Client: The target is a tail assembly chaperone from Nocardia: MAAKKVAKPVSRWEALKREAKKNYSAPDPYVFDGANPPVEITAPDTLERSLALASMLDSRGGIAIRDMEPMILALVGRDAFPVVWDAIRDEPVDVAMALIDDINRHFDAVPDAGADDLPGGESAS

The starting minibinder is: SRRRRRRLEDELLRMFLRRLFRLFERHYGRLGFTKEDIDGASPEELREFKERMREAFRAYLAQ

The predicted pose of the binder on its target:
Amino acid sequence: MAAKKVAKPVSRWEALKREAKKNYSAPDPYVFDGANPPVEITAPDTLERSLALASMLDSRGGIAIRDMEPMILALVGRDAFPVVWDAIRDEPVDVAMALIDDINRHFDAVPDAGADDLPGGESAS
Amino acid sequence: SRRRRRRLEDELLRMFLRRLFRLFERHYGRLGFTKEDIDGASPEELREFKERMREAFRAYLAQ
């Protein structure tokens, strides 16, 4: 008598996940081309990344420069962070600021302002 | 340079709130200010918006 192979039913956990995610659609990633190969940066809508960003609300007042590293980690995620950090860690801080701004613009619906203009044509220092 | 550092930190706060506002709008919703308000905010207003987000998030977690 051959042994009967029973198909494993979908676990309660798998069913819970499927139902919870039935209407989820991830935004297009930001492509960071400061690395070869380029790395994709996803929206920070996973539990870990969203809580990391939210935890930065715990202090009163503003955001200190020393908090920039954990902020960037939460914004780009664990997979992209080593590559992004290696690209910016030895550059002036203004490069990191510009990258954060560019990532934010990607995930926001930015009105079309002319494809060949650079943001901030103002040269003040 | 203390002035430059403060200016950078104010811009960091703006970018942080812009990113976090999107998460809030999707999940928690009731802030009383808009993304456009963040874009135009003074440094003092940015700190006020951060405090409002902090209070809203803590209230959500306490439900």

Consultant: Every structure and binding outcome here is computed rather than measured.

Client: Does the binder mutant with lysine in place of Arg22 and phenylalanine in place of Arg58 bind less well?

Consultant: No, predicted binding is intact, and the parent sequence stays. In helix 1, Lys22 keeps the hydrogen bond to the backbone of the target's Phe107 but loses the packing there. In helix 3, Phe58 gives up a salt bridge to the target's Asp58, which seems dispensable.

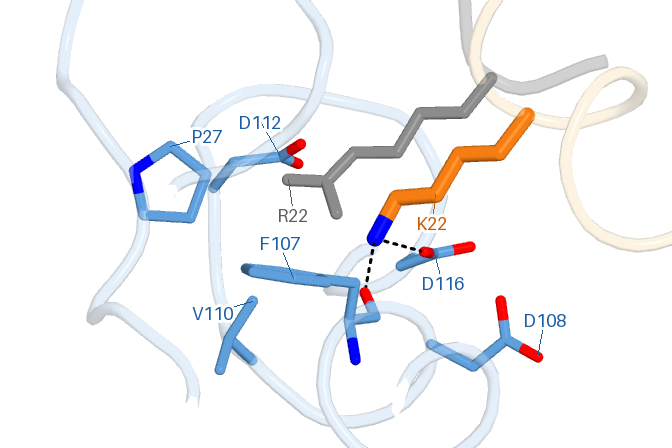
Lysine in place of Arg22 near the target's Phe107, with the old side chain gray, the new one orange and target residues blue. Each close-up shows one of several predicted models, with close polar atoms joined by dashes; a bond that most other predictions lack is treated as absent in the text.

Client: Up, down or flat for methionine in place of both Leu13 and Phe16?

Consultant: Down, as modelled. In helix 1, Met13 keeps the target's Ile63 and adds Gly62, while Met16 loses the target's Leu53 and Leu57. Flexible methionines may cost more to hold in place, but the two changes aren't separated.

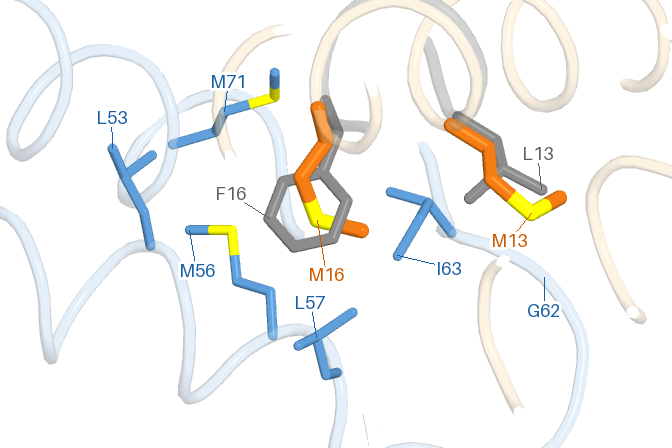
Methionine in place of Leu13 and Phe16, with the target's Met56, Ile63 and Met71.

Client: What follows from phenylalanine in place of Arg47 and glutamate in place of Arg58?

Consultant: Predicted binding weakens. Phe47, in helix 3, still rests against the target's Gly61. Glu58 turns an attraction to the target's Asp58 into a meeting of negative charges, a plausible cause.

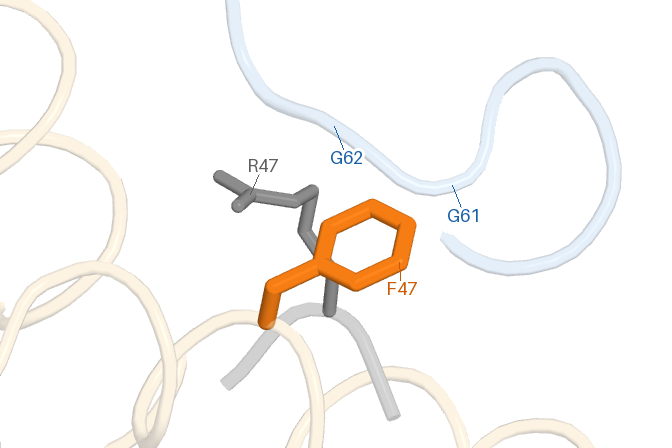
Phenylalanine in place of Arg47, beside the target's Gly61 and Gly62.

Client: Do phenylalanine in place of Leu12 and lysine in place of Arg47 impair binding?

Consultant: No, the prediction is about level, so neither is kept. Phe12, in helix 1, retains the target's Ile63, Met68, Met71 and Met97 and reaches further, suggesting room for a ring. Lys47 shifts from the target's Gly61 to Gly62.

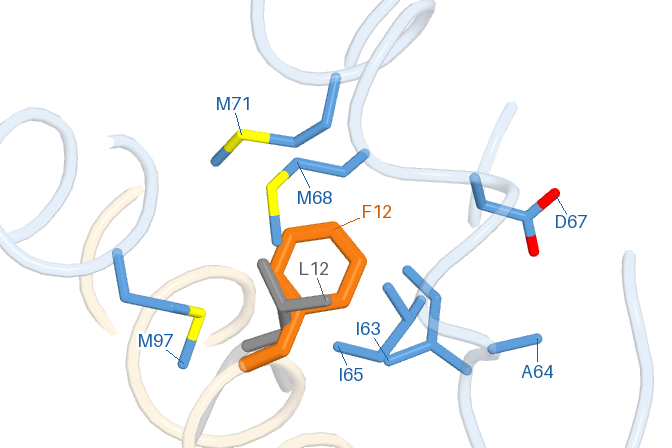
Phenylalanine in place of Leu12, among the target's Ile63, Met68, Met71 and Met97.

Client: Which way does binding go with leucine in place of Phe16 and proline in place of Gly32?

Consultant: Sharply up in the prediction, and this mutant becomes the parent sequence. Leu16 touches the target's Met56, Ile63 and Met71, just as Met16 did, so contacts don't explain the gain. Pro32 makes no lasting target contact but might stiffen its binder loop. Either change could be responsible.

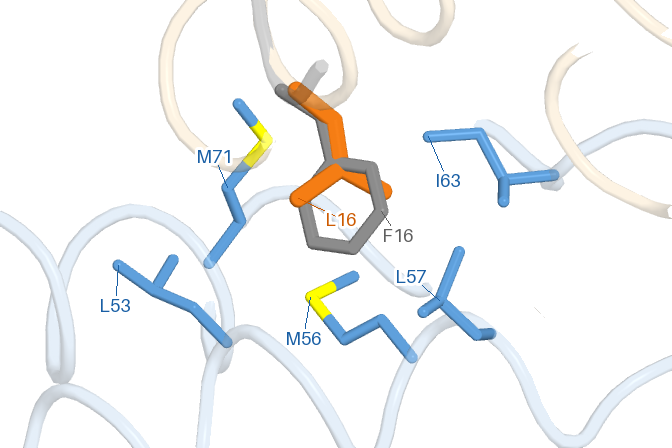
Leucine in place of Phe16, with the target's Met56, Ile63 and Met71.

Client: What is the consequence of tyrosine in place of Met15 and asparagine in place of Arg22?

Consultant: Computed binding becomes weaker. Tyr15, in helix 1, keeps the target's Met97 and Ile100 and adds a hydrogen bond to Asp101. Asn22 loses the bond to the target's Phe107 backbone and a salt bridge to Asp112, perhaps being too short as well as uncharged.

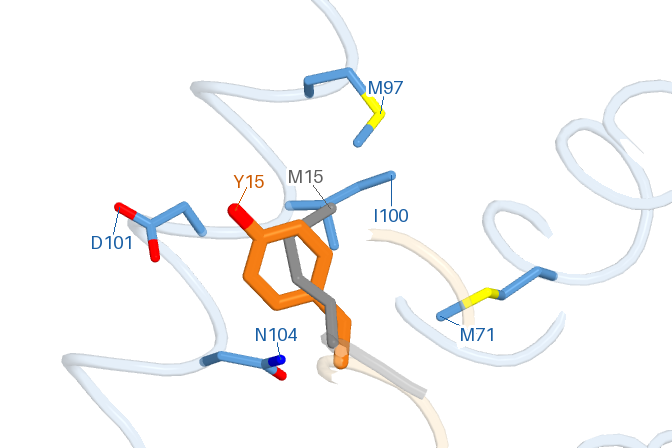
Tyrosine in place of Met15, near the target's Met97, Ile100 and Asp101.

Client: Is binding impaired by asparagine in place of Leu16 and tyrosine in place of His27?

Consultant: Yes, severely, by prediction. Asn16 bonds to the backbone of the target's Leu53 but abandons Met56 and Met71; a polar amide probably suits this oily patch poorly. Tyr27, further along helix 1, only grazes the target's Tyr24 and Asp45.

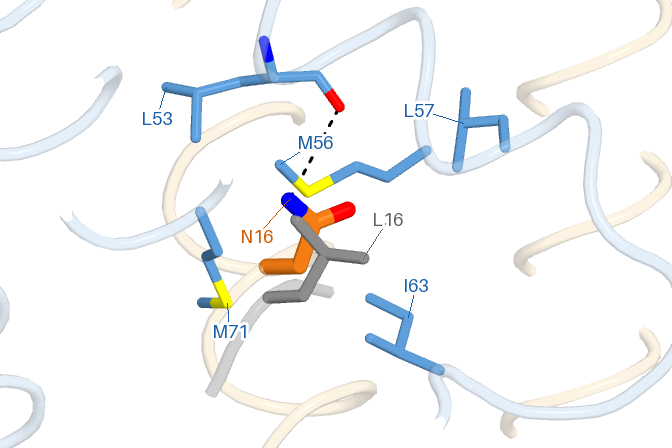
Asparagine in place of Leu16, with the target's Leu53, Met56 and Met71.

Client: Up, down or flat for isoleucine in place of Leu23 and alanine in place of Phe24?

Consultant: Far down, as computed. Both lie in helix 1. Ile23 still meets the target's Ser50, whereas Ala24 cannot reach the target's Leu57 as the ring did, possibly leaving a gap.

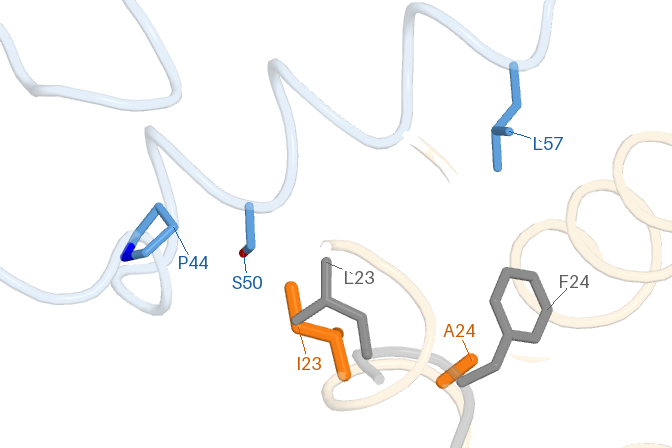
Isoleucine in place of Leu23 and alanine in place of Phe24, near the target's Ser50 and Leu57.

Client: What does proline in place of Glu9 do?

Consultant: Predicted binding becomes much weaker. Glu9 hydrogen-bonds to the backbone of the target's Ile65. Proline loses that bond and the contact with the target's Ala64, and probably distorts helix 1 too.

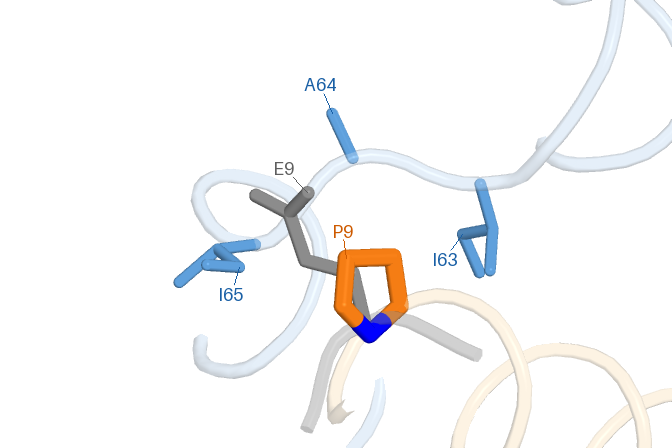
Proline in place of Glu9, beside the target's Ala64 and Ile65.

Client: Does isoleucine in place of Leu23 impair binding on its own?

Consultant: No, modelled binding holds, and the parent sequence stays. Ile23 keeps the target's Ser50 and adds Pro44. That points to losing the binder's Phe24 as the costly part of the earlier pair.

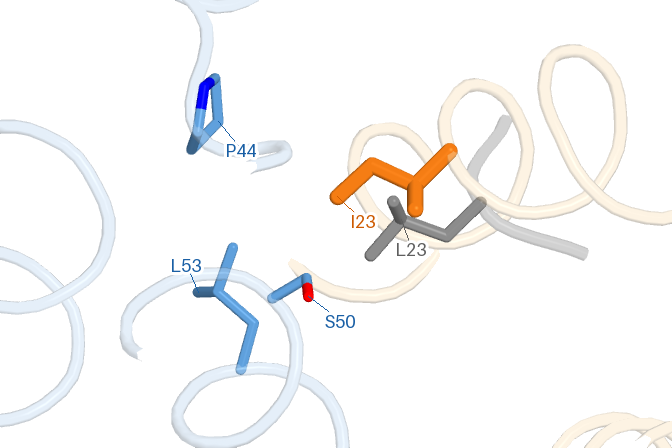
Isoleucine in place of Leu23, with the target's Pro44 and Ser50.

Client: Up, down or flat for valine in place of Arg47?

Consultant: Flat in the prediction, so it isn't adopted. Valine keeps the target's Gly61 and drops Gly62. Lying against this glycine loop apparently requires neither length nor charge.

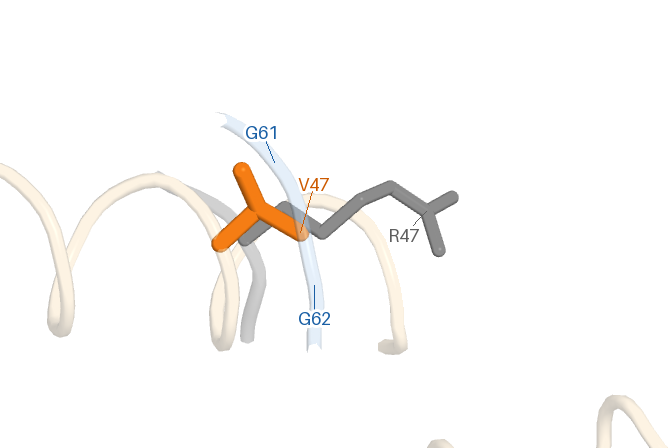
Valine in place of Arg47, next to the target's Gly61 and Gly62.

Client: What comes of phenylalanine in place of Leu8 and threonine in place of Lys50?

Consultant: Binding is expected to fall steeply. Phe8, in helix 1, keeps the target's Val93 and Met97 and adds Asp94. Thr50, in helix 3, loses lysine's hydrogen bonds to the target's Ser59 and Gly61. That looks the likelier cause, though it isn't isolated.

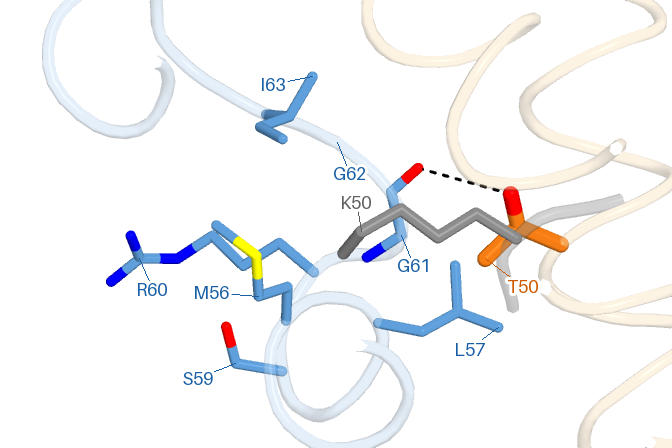
Threonine in place of Lys50, by the target's Ser59 and Gly61.

Client: Do methionine in place of Leu8 and phenylalanine in place of Leu20 impair binding?

Consultant: Yes, heavily, in the model. Met8 keeps the target's Val93 but loses Met97. Phe20, mid-helix 1, keeps the target's Ala54 and Leu57 but loses Leu53. Both remain hydrophobic, so shape may be the problem.

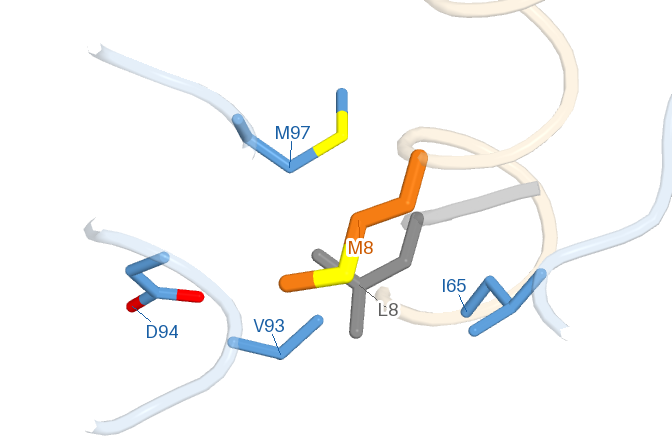
Methionine in place of Leu8, near the target's Val93 and Met97.

Client: Which way with leucine in place of Met15 and glutamine in place of His27?

Consultant: Up, as predicted, and both enter the parent sequence. Leu15 preserves methionine's contacts with the target's Met97, Ile100, Asp101 and Asn104, while Gln27 merely brushes the target's Asp45. The binder's Leu23 gains the target's Leu53, hinting at a snugger fit, but neither change can take sole credit.

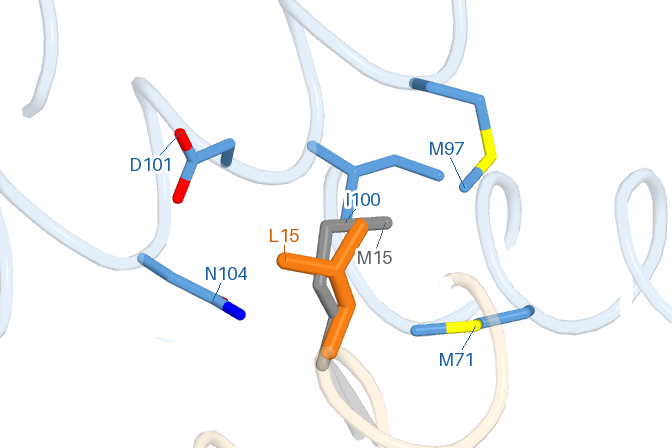
Leucine in place of Met15, with the target's Met97, Ile100, Asp101 and Asn104.

Client: What is the effect of threonine in place of Leu20?

Consultant: Computed binding becomes far weaker. Threonine keeps the target's Leu53 and Leu57 but loses Ala54, and the binder's Leu12 and Leu16 slip off the target's Ile63. Smaller and more polar, it probably fills this hydrophobic site badly.

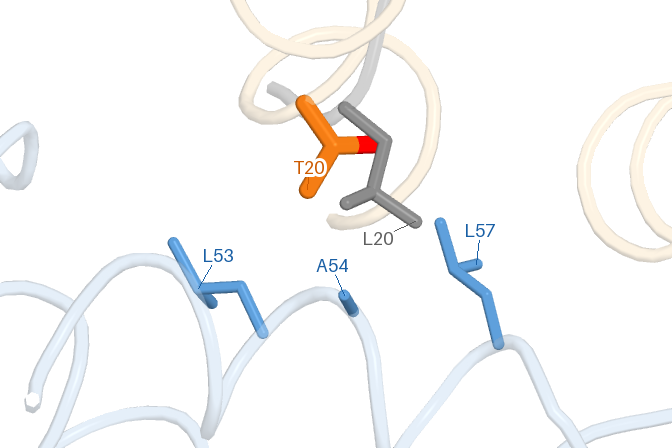
Threonine in place of Leu20, facing the target's Leu53, Ala54 and Leu57.

Client: Do glutamine in place of Arg4 and serine in place of Leu12 impair binding?

Consultant: Yes, the predicted loss is large. Gln4, early in helix 1, forfeits a salt bridge to the target's Asp94. Ser12 keeps the target's Ile63 but leaves Met68, Met71 and Met97, likely emptying a hydrophobic pocket. Both may contribute.

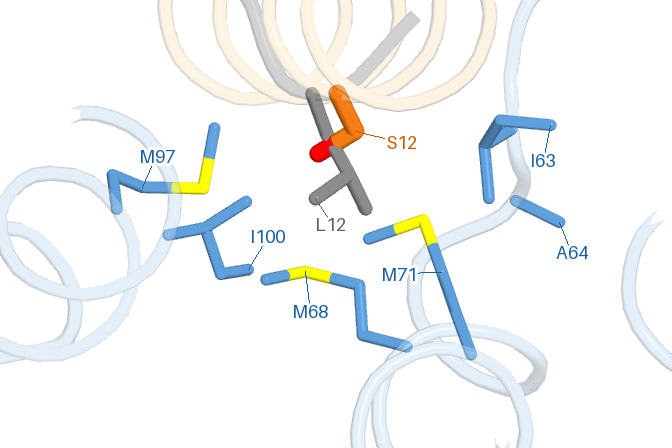
Serine in place of Leu12, with the target's Ile63, Met68, Met71 and Met97.

Client: Up, down or flat for alanine in place of Arg19?

Consultant: Up, as modelled, and the change is kept. In helix 1, arginine lies against the target's Pro44 and Leu75 with no salt bridge; alanine hardly reaches the target. Removing a bulky charge from nonpolar surroundings may help, and the binder's Arg22 now pairs with the target's Asp45 and leans on Phe107.

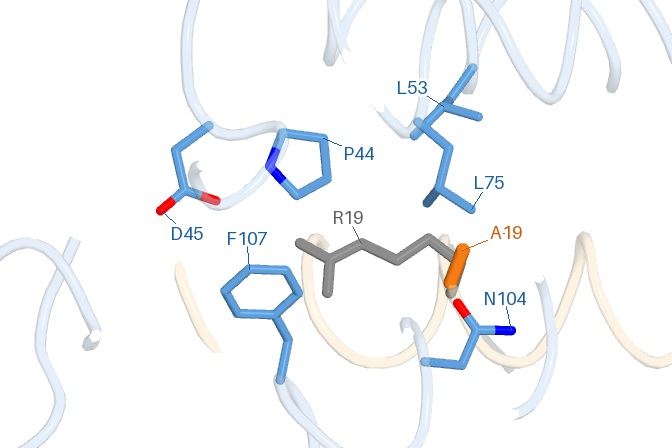
Alanine in place of Arg19, near the target's Pro44, Leu75 and Asn104.

Client: Which design is best overall?

Consultant: That last mutant, predicted to bind far better than the start, carries Leu15, Leu16, Ala19, Gln27 and Pro32: SRRRRRRLEDELLRLLLRALFRLFERQYGRLPFTKEDIDGASPEELREFKERMREAFRAYLAQ

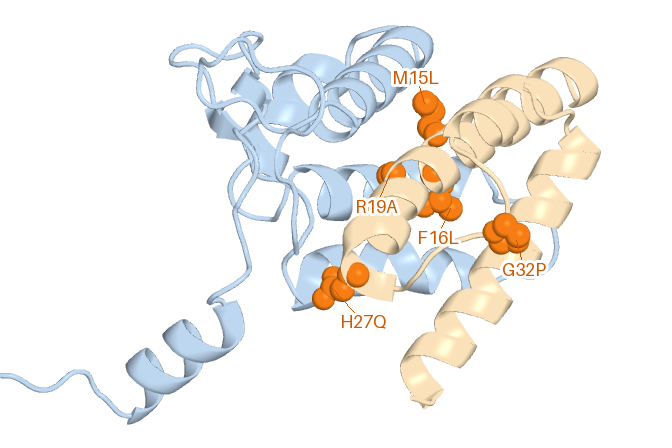
The final complex, target pale blue and binder pale orange, with side chains that differ from the start as orange spheres.

Client: What does this target want from a binder?

Consultant: The predictions favor a hydrophobic face on helix 1. That means leucine at binder positions 8, 12, 15 and 16, against the target's Val93, Ile63 and methionines, with phenylalanine apparently tolerated at 12. Leu20 and Phe24 cover the target's Leu57, position 23 takes leucine or isoleucine, and 19 does better with alanine than arginine.

Around that face, they favor Glu9, Lys50 and a long positive side chain at 22, all bonding to the target's backbone. Position 47 is permissive. They disfavor small or polar residues at 12, 16, 20 and 24, proline at 9, and negative charge facing the target's Asp58, though several of these preferences rest on paired changes.